The binder covers a patch of helices and loops on methylated-DNA--[protein]-cysteine S-methyltransferase, a DNA repair protein from Armatimonadota. This surface combines hydrophobic side chains, exposed backbone and several positively charged residues. All structures and binding effects described here are computed estimates that would need to be checked by experiment.

Target sequence: MDELWELVKKIPRGRVAAYGALGAALSRPVSGYLVGRMMANCPPDVPWWRVVDRHGKMVVAKRDPVAAETQRRRLENEKTEMADEDTVSPSAFIDPDLL

The starting design, an 86-residue minibinder: SEEDRRRRQEFAKRLDEKVDELGIDDEESFLKLFEKVSKEFLEDNPDLSEEEKKRLGDGILEFLDEIMPLGPELEEYKKIVEKFFN

This is the structural model for those sequences.
Amino acid sequence: MDELWELVKKIPRGRVAAYGALGAALSRPVSGYLVGRMMANCPPDVPWWRVVDRHGKMVVAKRDPVAAETQRRRLENEKTEMADEDTVSPSAFIDPDLL
Amino acid sequence: SEEDRRRRQEFAKRLDEKVDELGIDDEESFLKLFEKVSKEFLEDNPDLSEEEKKRLGDGILEFLDEIMPLGPELEEYKKIVEKFFN
Repeated sequence: MDELWELVKKIPRGRVAAYGALGAALSRPVSGYLVGRMMANCPPDVPWWRVVDRHGKMVVAKRDPVAAETQRRRLENEKTEMADEDTVSPSAFIDPDLL
Repeated sequence: SEEDRRRRQEFAKRLDEKVDELGIDDEESFLKLFEKVSKEFLEDNPDLSEEEKKRLGDGILEFLDEIMPLGPELEEYKKIVEKFFN
């Protein structure tokens, strides 16, 4: 799905988008759950760490704690605003329809 | 079309709201939800033509083919789409 990857690449440093919002912004909208499944096949040049759930949580933590820690560190390096240690701030979210 | 896109968004929104409400995080649970929401969506939209239903189903299957080329779950999704959208 090249459209998904191009959309994720447009998420600016320090910002994030929700899986469901990305799904809704596609030309053929899909559930955020399925977007999350697609992210498992993410090419190496796509900034996958900028995608979180709509509550700001890094949902990979349940299945892959190392990936969740990598995601958290990359977001910190990008100066992404955090609501707490494990939660991205609502202020960091962008609307993918505006990209 | 814009109407098709709007309908897809509504279908996806129903799924996402239930995923969040029920805390769904595994494939088996999502598959069951997908079937339930497919049935309810079509019951709530009885005026969709056979052509409109097929377009909605084809769009779903195209996306699934990109994420599940090796998964046995793809056949289960195909059965559901065929049952309700085709």

The binder's first helix follows the target from A24 to G32 and also reaches target R54 and H55. Its second helix meets target Y33, L34 and R37, while its third lies against the target's hydrophobic M1, V30, L34 and M38. Every mutation is in the binder, and each mutant is built on, and compared with, the best design so far.

## Mutant 1: M68Y

For M68Y, we'd expect stronger binding than for the starting design. Binder M68, in a loop after the third helix, only grazes target L34 and R37. Tyrosine forms a hydrogen bond to that arginine, and neighbouring binder I67 now rests against it too. A rigid ring with a polar tip probably suits this charged spot better than a flexible methionine does. M68Y is carried forward.

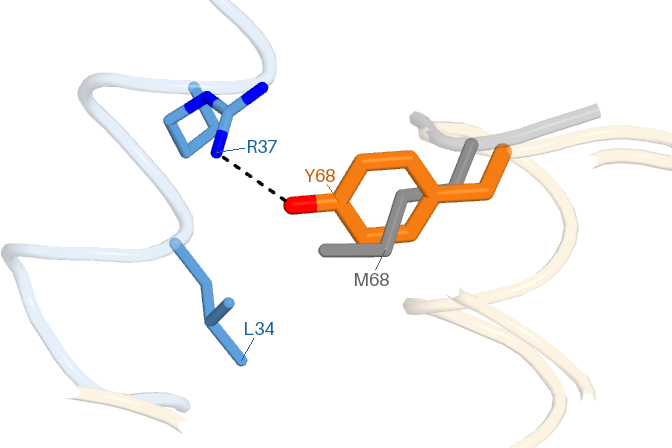
M68Y beside target L34 and R37, with the old side chain in gray, the new one in orange and target residues in blue. Dashes in these pictures mark polar contacts in a single prediction; the discussion ignores those that don't recur across predictions.

## Mutant 2: R8Q

With R8Q, the binder is predicted to hold the target about as firmly. In the first helix, glutamine keeps arginine's packing against target R28 and P29 and adds a hydrogen bond to the P29 backbone. Elsewhere, binder R5 gains contact with target S27, while binder E27 trades a hydrogen bond to target Y33 for packing against target R37. These changes may offset one another, and R8Q is not kept.

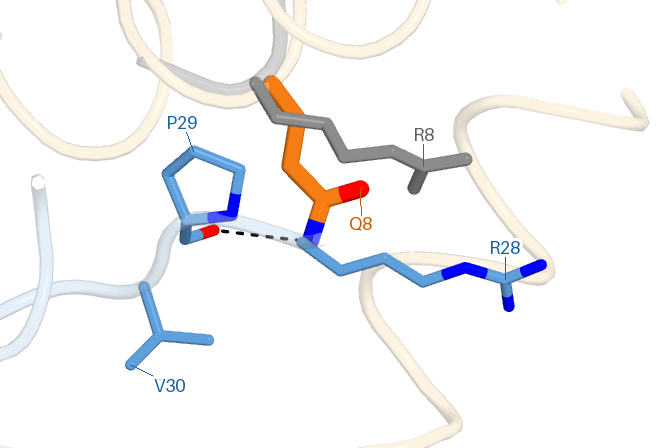
R8Q beside target R28, P29 and V30.

## Mutant 3: Q9K/F63I/E66Q

The predicted affinity of Q9K/F63I/E66Q increases. In the first helix, K9 packs against target A24 instead of hydrogen bonding to its backbone. In the third, the smaller I63 keeps target V30 and M38 but gives up M1 and L34. Binder Q66 retains a hydrogen bond to the target's M1 backbone and shifts its packing from M38 to M1.

Binder E27 also gains packing against target R37. Isoleucine may fit the hydrophobic patch more comfortably, but no mutation can be credited alone. All three join M68Y in the best design so far.

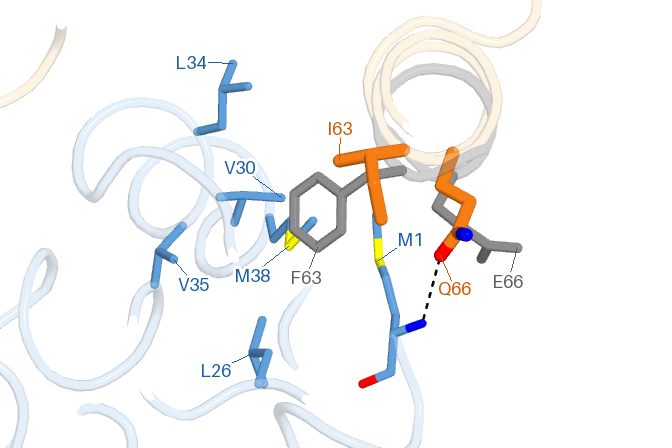
F63I and E66Q among target M1, V30, L34 and M38.

## Mutant 4: R5K/D16Q/I67L

R5K/D16Q/I67L is predicted to bind much worse. It cannot be placed reliably on the target, so only the old contacts can guide us. Binder R5 hydrogen bonds to the backbone of target A24, A25 and L26, and binder D16 to target S31 and G32, while binder I67 covers target L34, R37 and M38. Lysine lacks arginine's broad array of hydrogen bond donors, which is one possible cause.

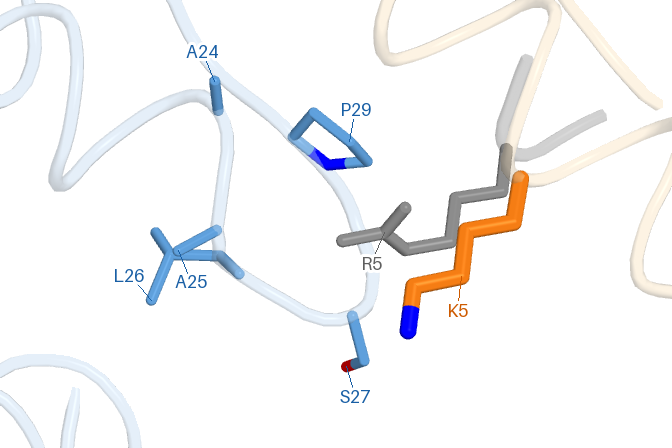
R5K beside target A24, A25, L26, S27 and P29.

## Mutant 5: R8Q

For R8Q, now in the updated design, we'd expect binding on par with the best design so far. Glutamine again adds a hydrogen bond to the backbone of target P29. Binder E62 and I63 gain packing against target R28, but binder I67 loses target R37. Removing a positive charge near target R28 seems to bring no net benefit, so the binder keeps R8.

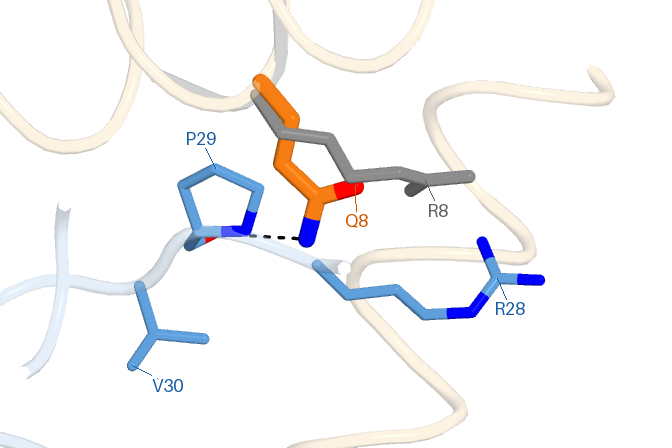
R8Q with target R28, P29 and V30.

## Mutant 6: D20N/D25E/G59Q

With D20N/D25E/G59Q, the modelled binder holds the target less firmly. Binder D20, in the first helix, has a salt bridge to target R54 and a hydrogen bond to target H55, whereas neutral asparagine merely leans on R54. The binder's loop residue E25 preserves the salt bridge to target K62, and its Q59 finds no lasting partner. The lost charge at position 20 is the likeliest cause, though it is not tested alone.

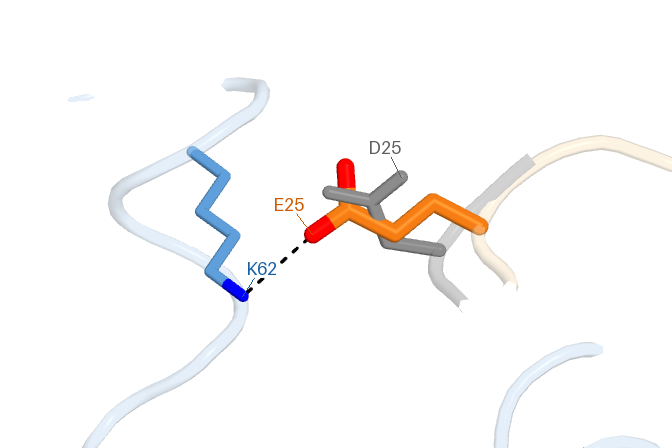
D25E beside target K62.

## Mutant 7: D26S/E27Y/I67A

The computed affinity of D26S/E27Y/I67A decreases. Binder S26 keeps the backbone hydrogen bond to target Y33. However, tyrosine at binder position 27 forfeits the salt bridge to target R37, and alanine at 67 scarcely reaches target L34, R37 and M38. Either the missing charge pair or the thinner hydrophobic packing could explain the decline.

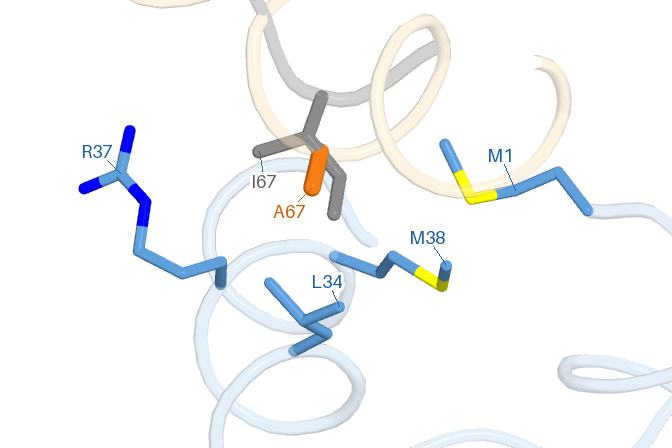
I67A facing target M1, L34, R37 and M38.

## Mutant 8: F30I

F30I is expected to bind much worse. Binder F30, in the second helix, lies against target Y33 and L34, and isoleucine reaches only Y33. Binder D16 also loses its hydrogen bond to target S31, and binder E27 its packing against target R37. This single mutation suggests that being hydrophobic is not enough here: the ring's reach and flat shape may also hold nearby contacts in place.

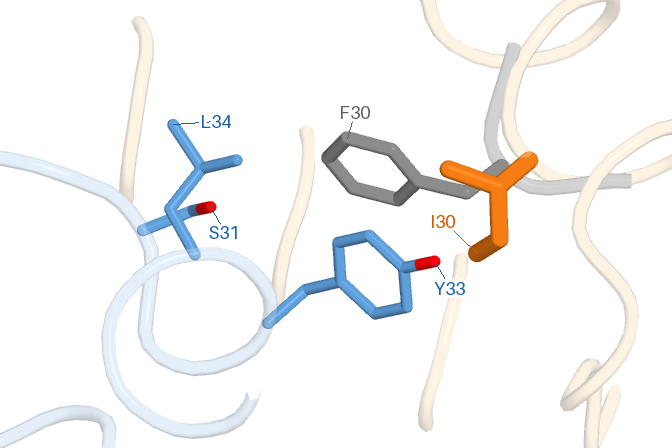
F30I beside target S31, Y33 and L34.

## Mutant 9: F30G

For F30G, we'd expect far weaker binding than for the best design so far. Without a side chain, this position hardly meets target Y33 and loses L34. The first helix picks up some contacts, but binder D16 loses its hydrogen bond to target S31, and binder D25 its salt bridge to target K62. Glycine probably leaves a cavity and may also loosen the second helix.

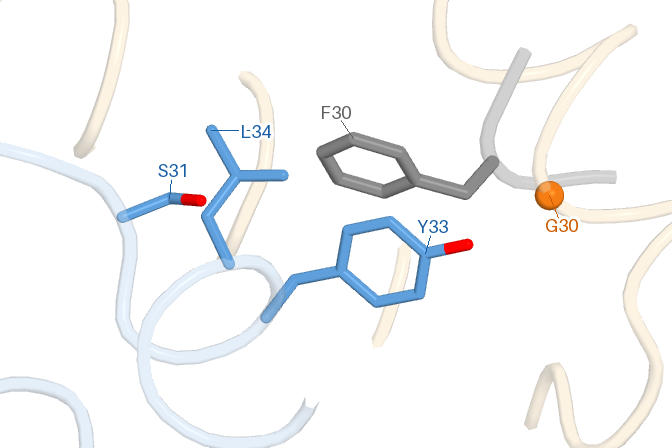
F30G beside target S31, Y33 and L34.

## Mutant 10: A12I/E27W/F30N

With A12I/E27W/F30N, the binder is predicted to hold the target far less firmly, and no dependable bound structure emerges. The mutations enlarge the small binder residue facing target V30, remove the charge paired with target R37, and replace the ring against target Y33 and L34 with a polar amide. Given the single mutants at binder position 30, losing that ring might be enough by itself.

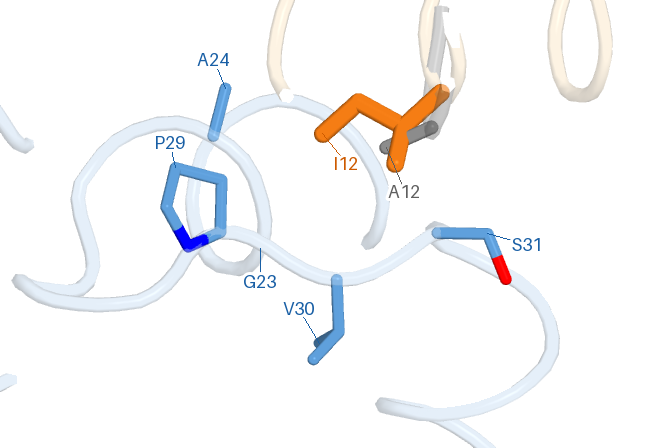
A12I near target A24, P29, V30 and S31.

## Mutant 11: R8W/F30N/E62W

The predicted affinity of R8W/F30N/E62W drops sharply. Its placement is too uncertain to read new contacts. Beforehand, binder R8 lies along target R28 and P29, and binder E62 forms a salt bridge with that same arginine. Bulky tryptophans may crowd this target loop, but their effect cannot be separated from the loss of binder F30.

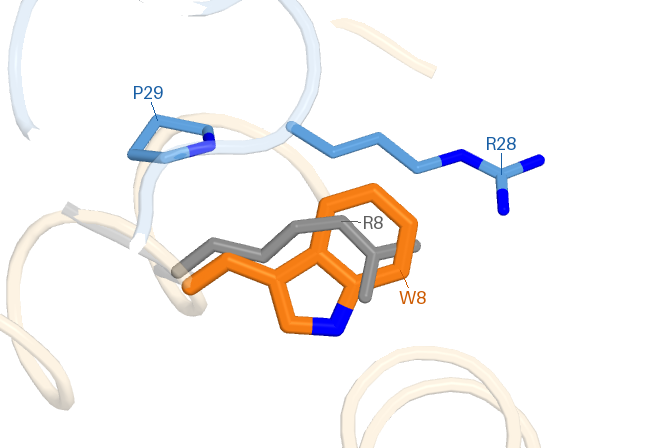
R8W beside target R28 and P29.

## Mutant 12: I63T/I67L/Y68F

I63T/I67L/Y68F is predicted to bind worse. The smaller, more polar binder T63 keeps target V30 but loses M38, while binder L67 touches the same residues as isoleucine. Binder F68 rests against target R37 but, lacking tyrosine's hydroxyl, no longer hydrogen bonds to it. The contacts point toward binder positions 63 and 68 without distinguishing between them.

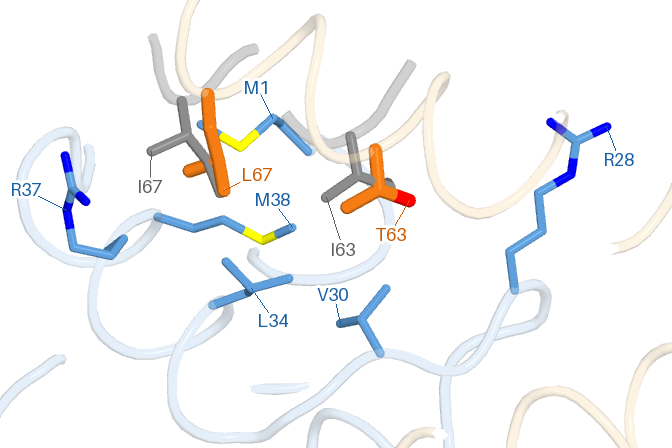
I67L and I63T among target V30, L34, R37 and M38.

## Mutant 13: D25E/D26S/F30W

For D25E/D26S/F30W, we'd expect weaker binding than for the best design so far. Binder E25 still pairs with target K62, and binder W30 still covers target Y33 and L34, but the backbone hydrogen bond from binder position 26 to target Y33 disappears. Since serine keeps that bond in mutant 7, the larger ring or the longer acid may be displacing the binder's loop.

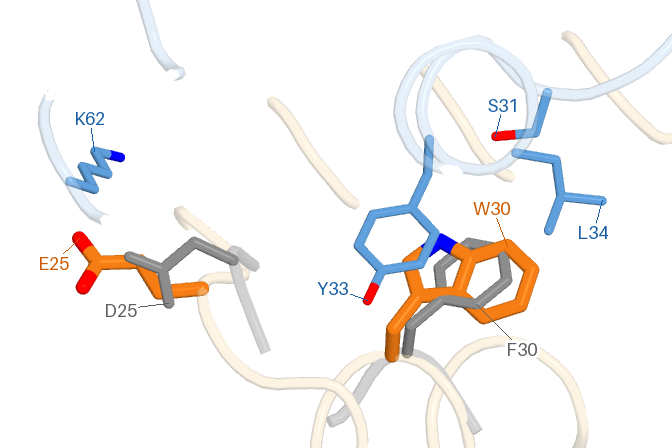
F30W and D25E with target S31, Y33, L34 and K62.

## Mutant 14: A12M/D20L/F30W

With A12M/D20L/F30W, the binder is expected to hold the target much less firmly, and its position on the surface is unresolved. Leucine cannot reproduce the polar contacts of binder D20 with target R54 and H55. Methionine and tryptophan add bulk opposite target V30 and Y33, respectively, so crowding may compound the loss of charge pairing.

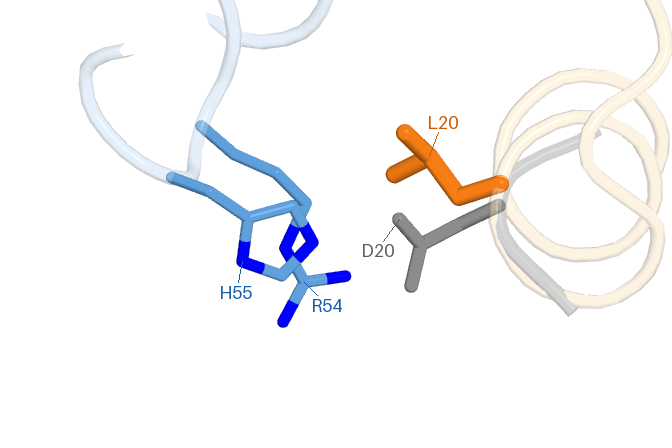
D20L near target R54 and H55, with the mutant laid onto the earlier design's pose.

## Mutant 15: E27D

The computed affinity of E27D is roughly maintained. Although shorter, aspartate at this second-helix position keeps the salt bridge and packing with target R37, as well as the backbone hydrogen bond to target Y33. It adds a further hydrogen bond to Y33 without evident gain. Charge seems to matter more than length here, and the best design so far retains E27.

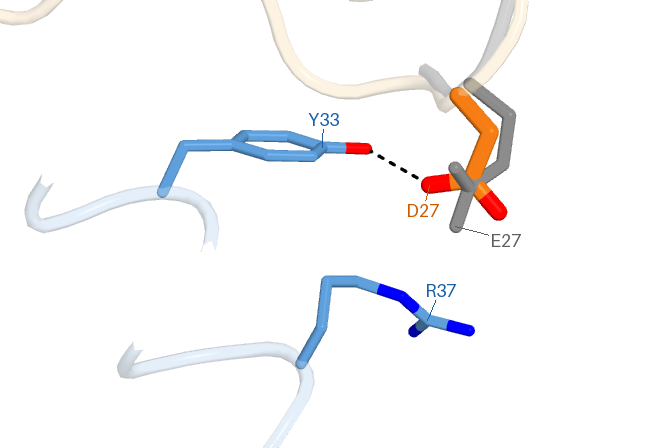
E27D beside target Y33 and R37.

## Mutant 16: R8S/D16Y/D26T

R8S/D16Y/D26T is predicted to bind much worse, with no trustworthy arrangement of the complex. The compact binder D16 hydrogen bonds to target S31 and the G32 backbone, where a tyrosine ring may not fit. Shortening binder R8 beside target P29, or altering the binder's loop beside target Y33, could also contribute.

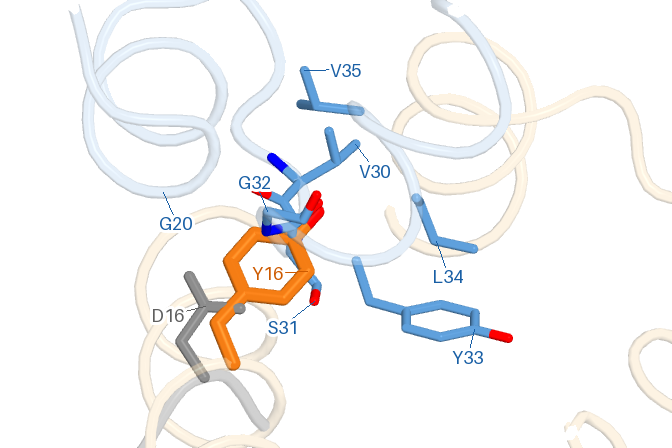
D16Y near target S31, G32 and Y33, with the mutant laid onto the earlier design's pose.

## Mutant 17: I67F

For I67F, we'd expect weaker binding than for the best design so far. Phenylalanine keeps target M38 and reaches M1, but leaves L34 and R37. Over in the first helix, binder R8 loses its packing against target R28 and P29. That distant change suggests that the binder shifts to accommodate the ring.

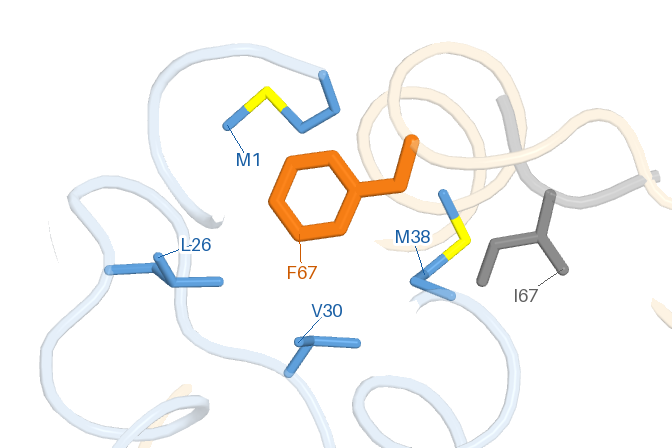
I67F near target M1, L26, V30 and M38, with the old binder laid onto the new pose.

## Mutant 18: Y68L

With Y68L, the modelled binder holds the target less firmly. Leucine only brushes target R37, and its side chain cannot replace tyrosine's hydrogen bond. Binder E27 also stops packing against that arginine. Together with mutant 1, this suggests that the position benefits from tyrosine's reach and polar tip.

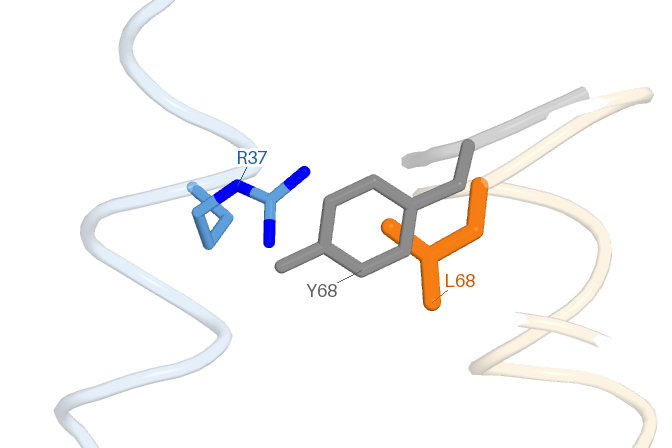
Y68L beside target R37.

## Mutant 19: R5K/A12V/E62L

The predicted affinity of R5K/A12V/E62L falls steeply. Binder K5 touches target S27 and P29 but makes none of arginine's hydrogen bonds to the backbone of target A24, A25 and L26. Binder L62 loses the salt bridge to target R28. Binder V12 spreads across target P29, V30 and S31, while binder L15 loses its contact with S31. The added packing apparently cannot make up for the lost polar contacts, and valine may itself crowd the site.

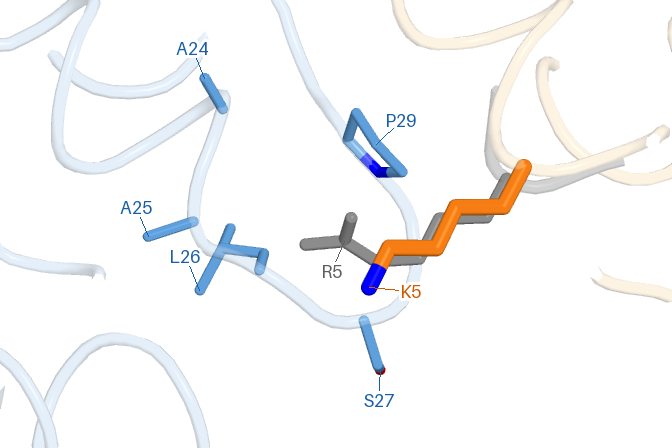
R5K with target A24, A25, L26, S27 and P29.

## What the target wants

The best design overall is mutant 3, which carries Q9K/F63I/E66Q/M68Y relative to the start. It is predicted to bind more strongly than the starting design, and its interface is modelled with confidence.

Final sequence: SEEDRRRRKEFAKRLDEKVDELGIDDEESFLKLFEKVSKEFLEDNPDLSEEEKKRLGDGILEILDQIYPLGPELEEYKKIVEKFFN

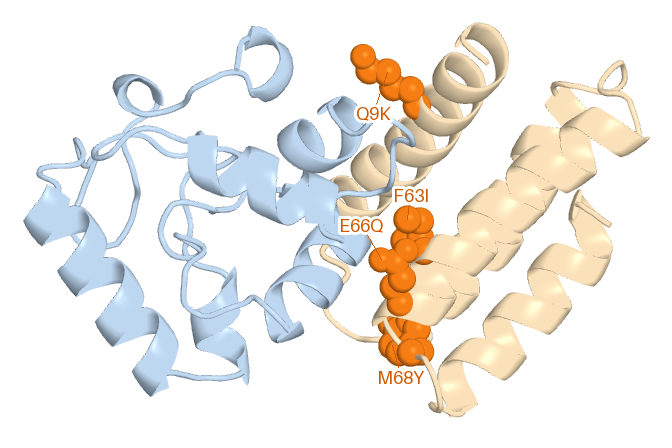
The whole final complex, with the target in pale blue, the binder in pale orange and the side chains that differ from the start as orange spheres.

The clearest lessons come from single mutations. The predictions favor phenylalanine at binder position 30 against target Y33 and L34, isoleucine at 67 against target L34, R37 and M38, and tyrosine at 68 to hydrogen bond with target R37. Either acidic residue serves at binder position 27, and position 8 accepts glutamine as readily as arginine.

Combined mutations give less certain support to the surrounding polar contacts: binder R5 on the target's exposed backbone, binder D16 at target S31 and G32, and binder D20 and E62 opposite target R54 and R28. Either acid at binder position 25 can reach target K62. Binder K9, I63 and Q66 are favored as a group.

The predictions argue most clearly against removing the binder's ring at 30, adding a ring at 67, or putting a nonpolar side chain at 68. More tentatively, they discourage enlarging binder A12, swapping binder R5 for lysine, or neutralizing the acids that face the target's arginines. Overall, they favor closely fitted hydrophobic side chains surrounded by hydrogen bonds and complementary charges.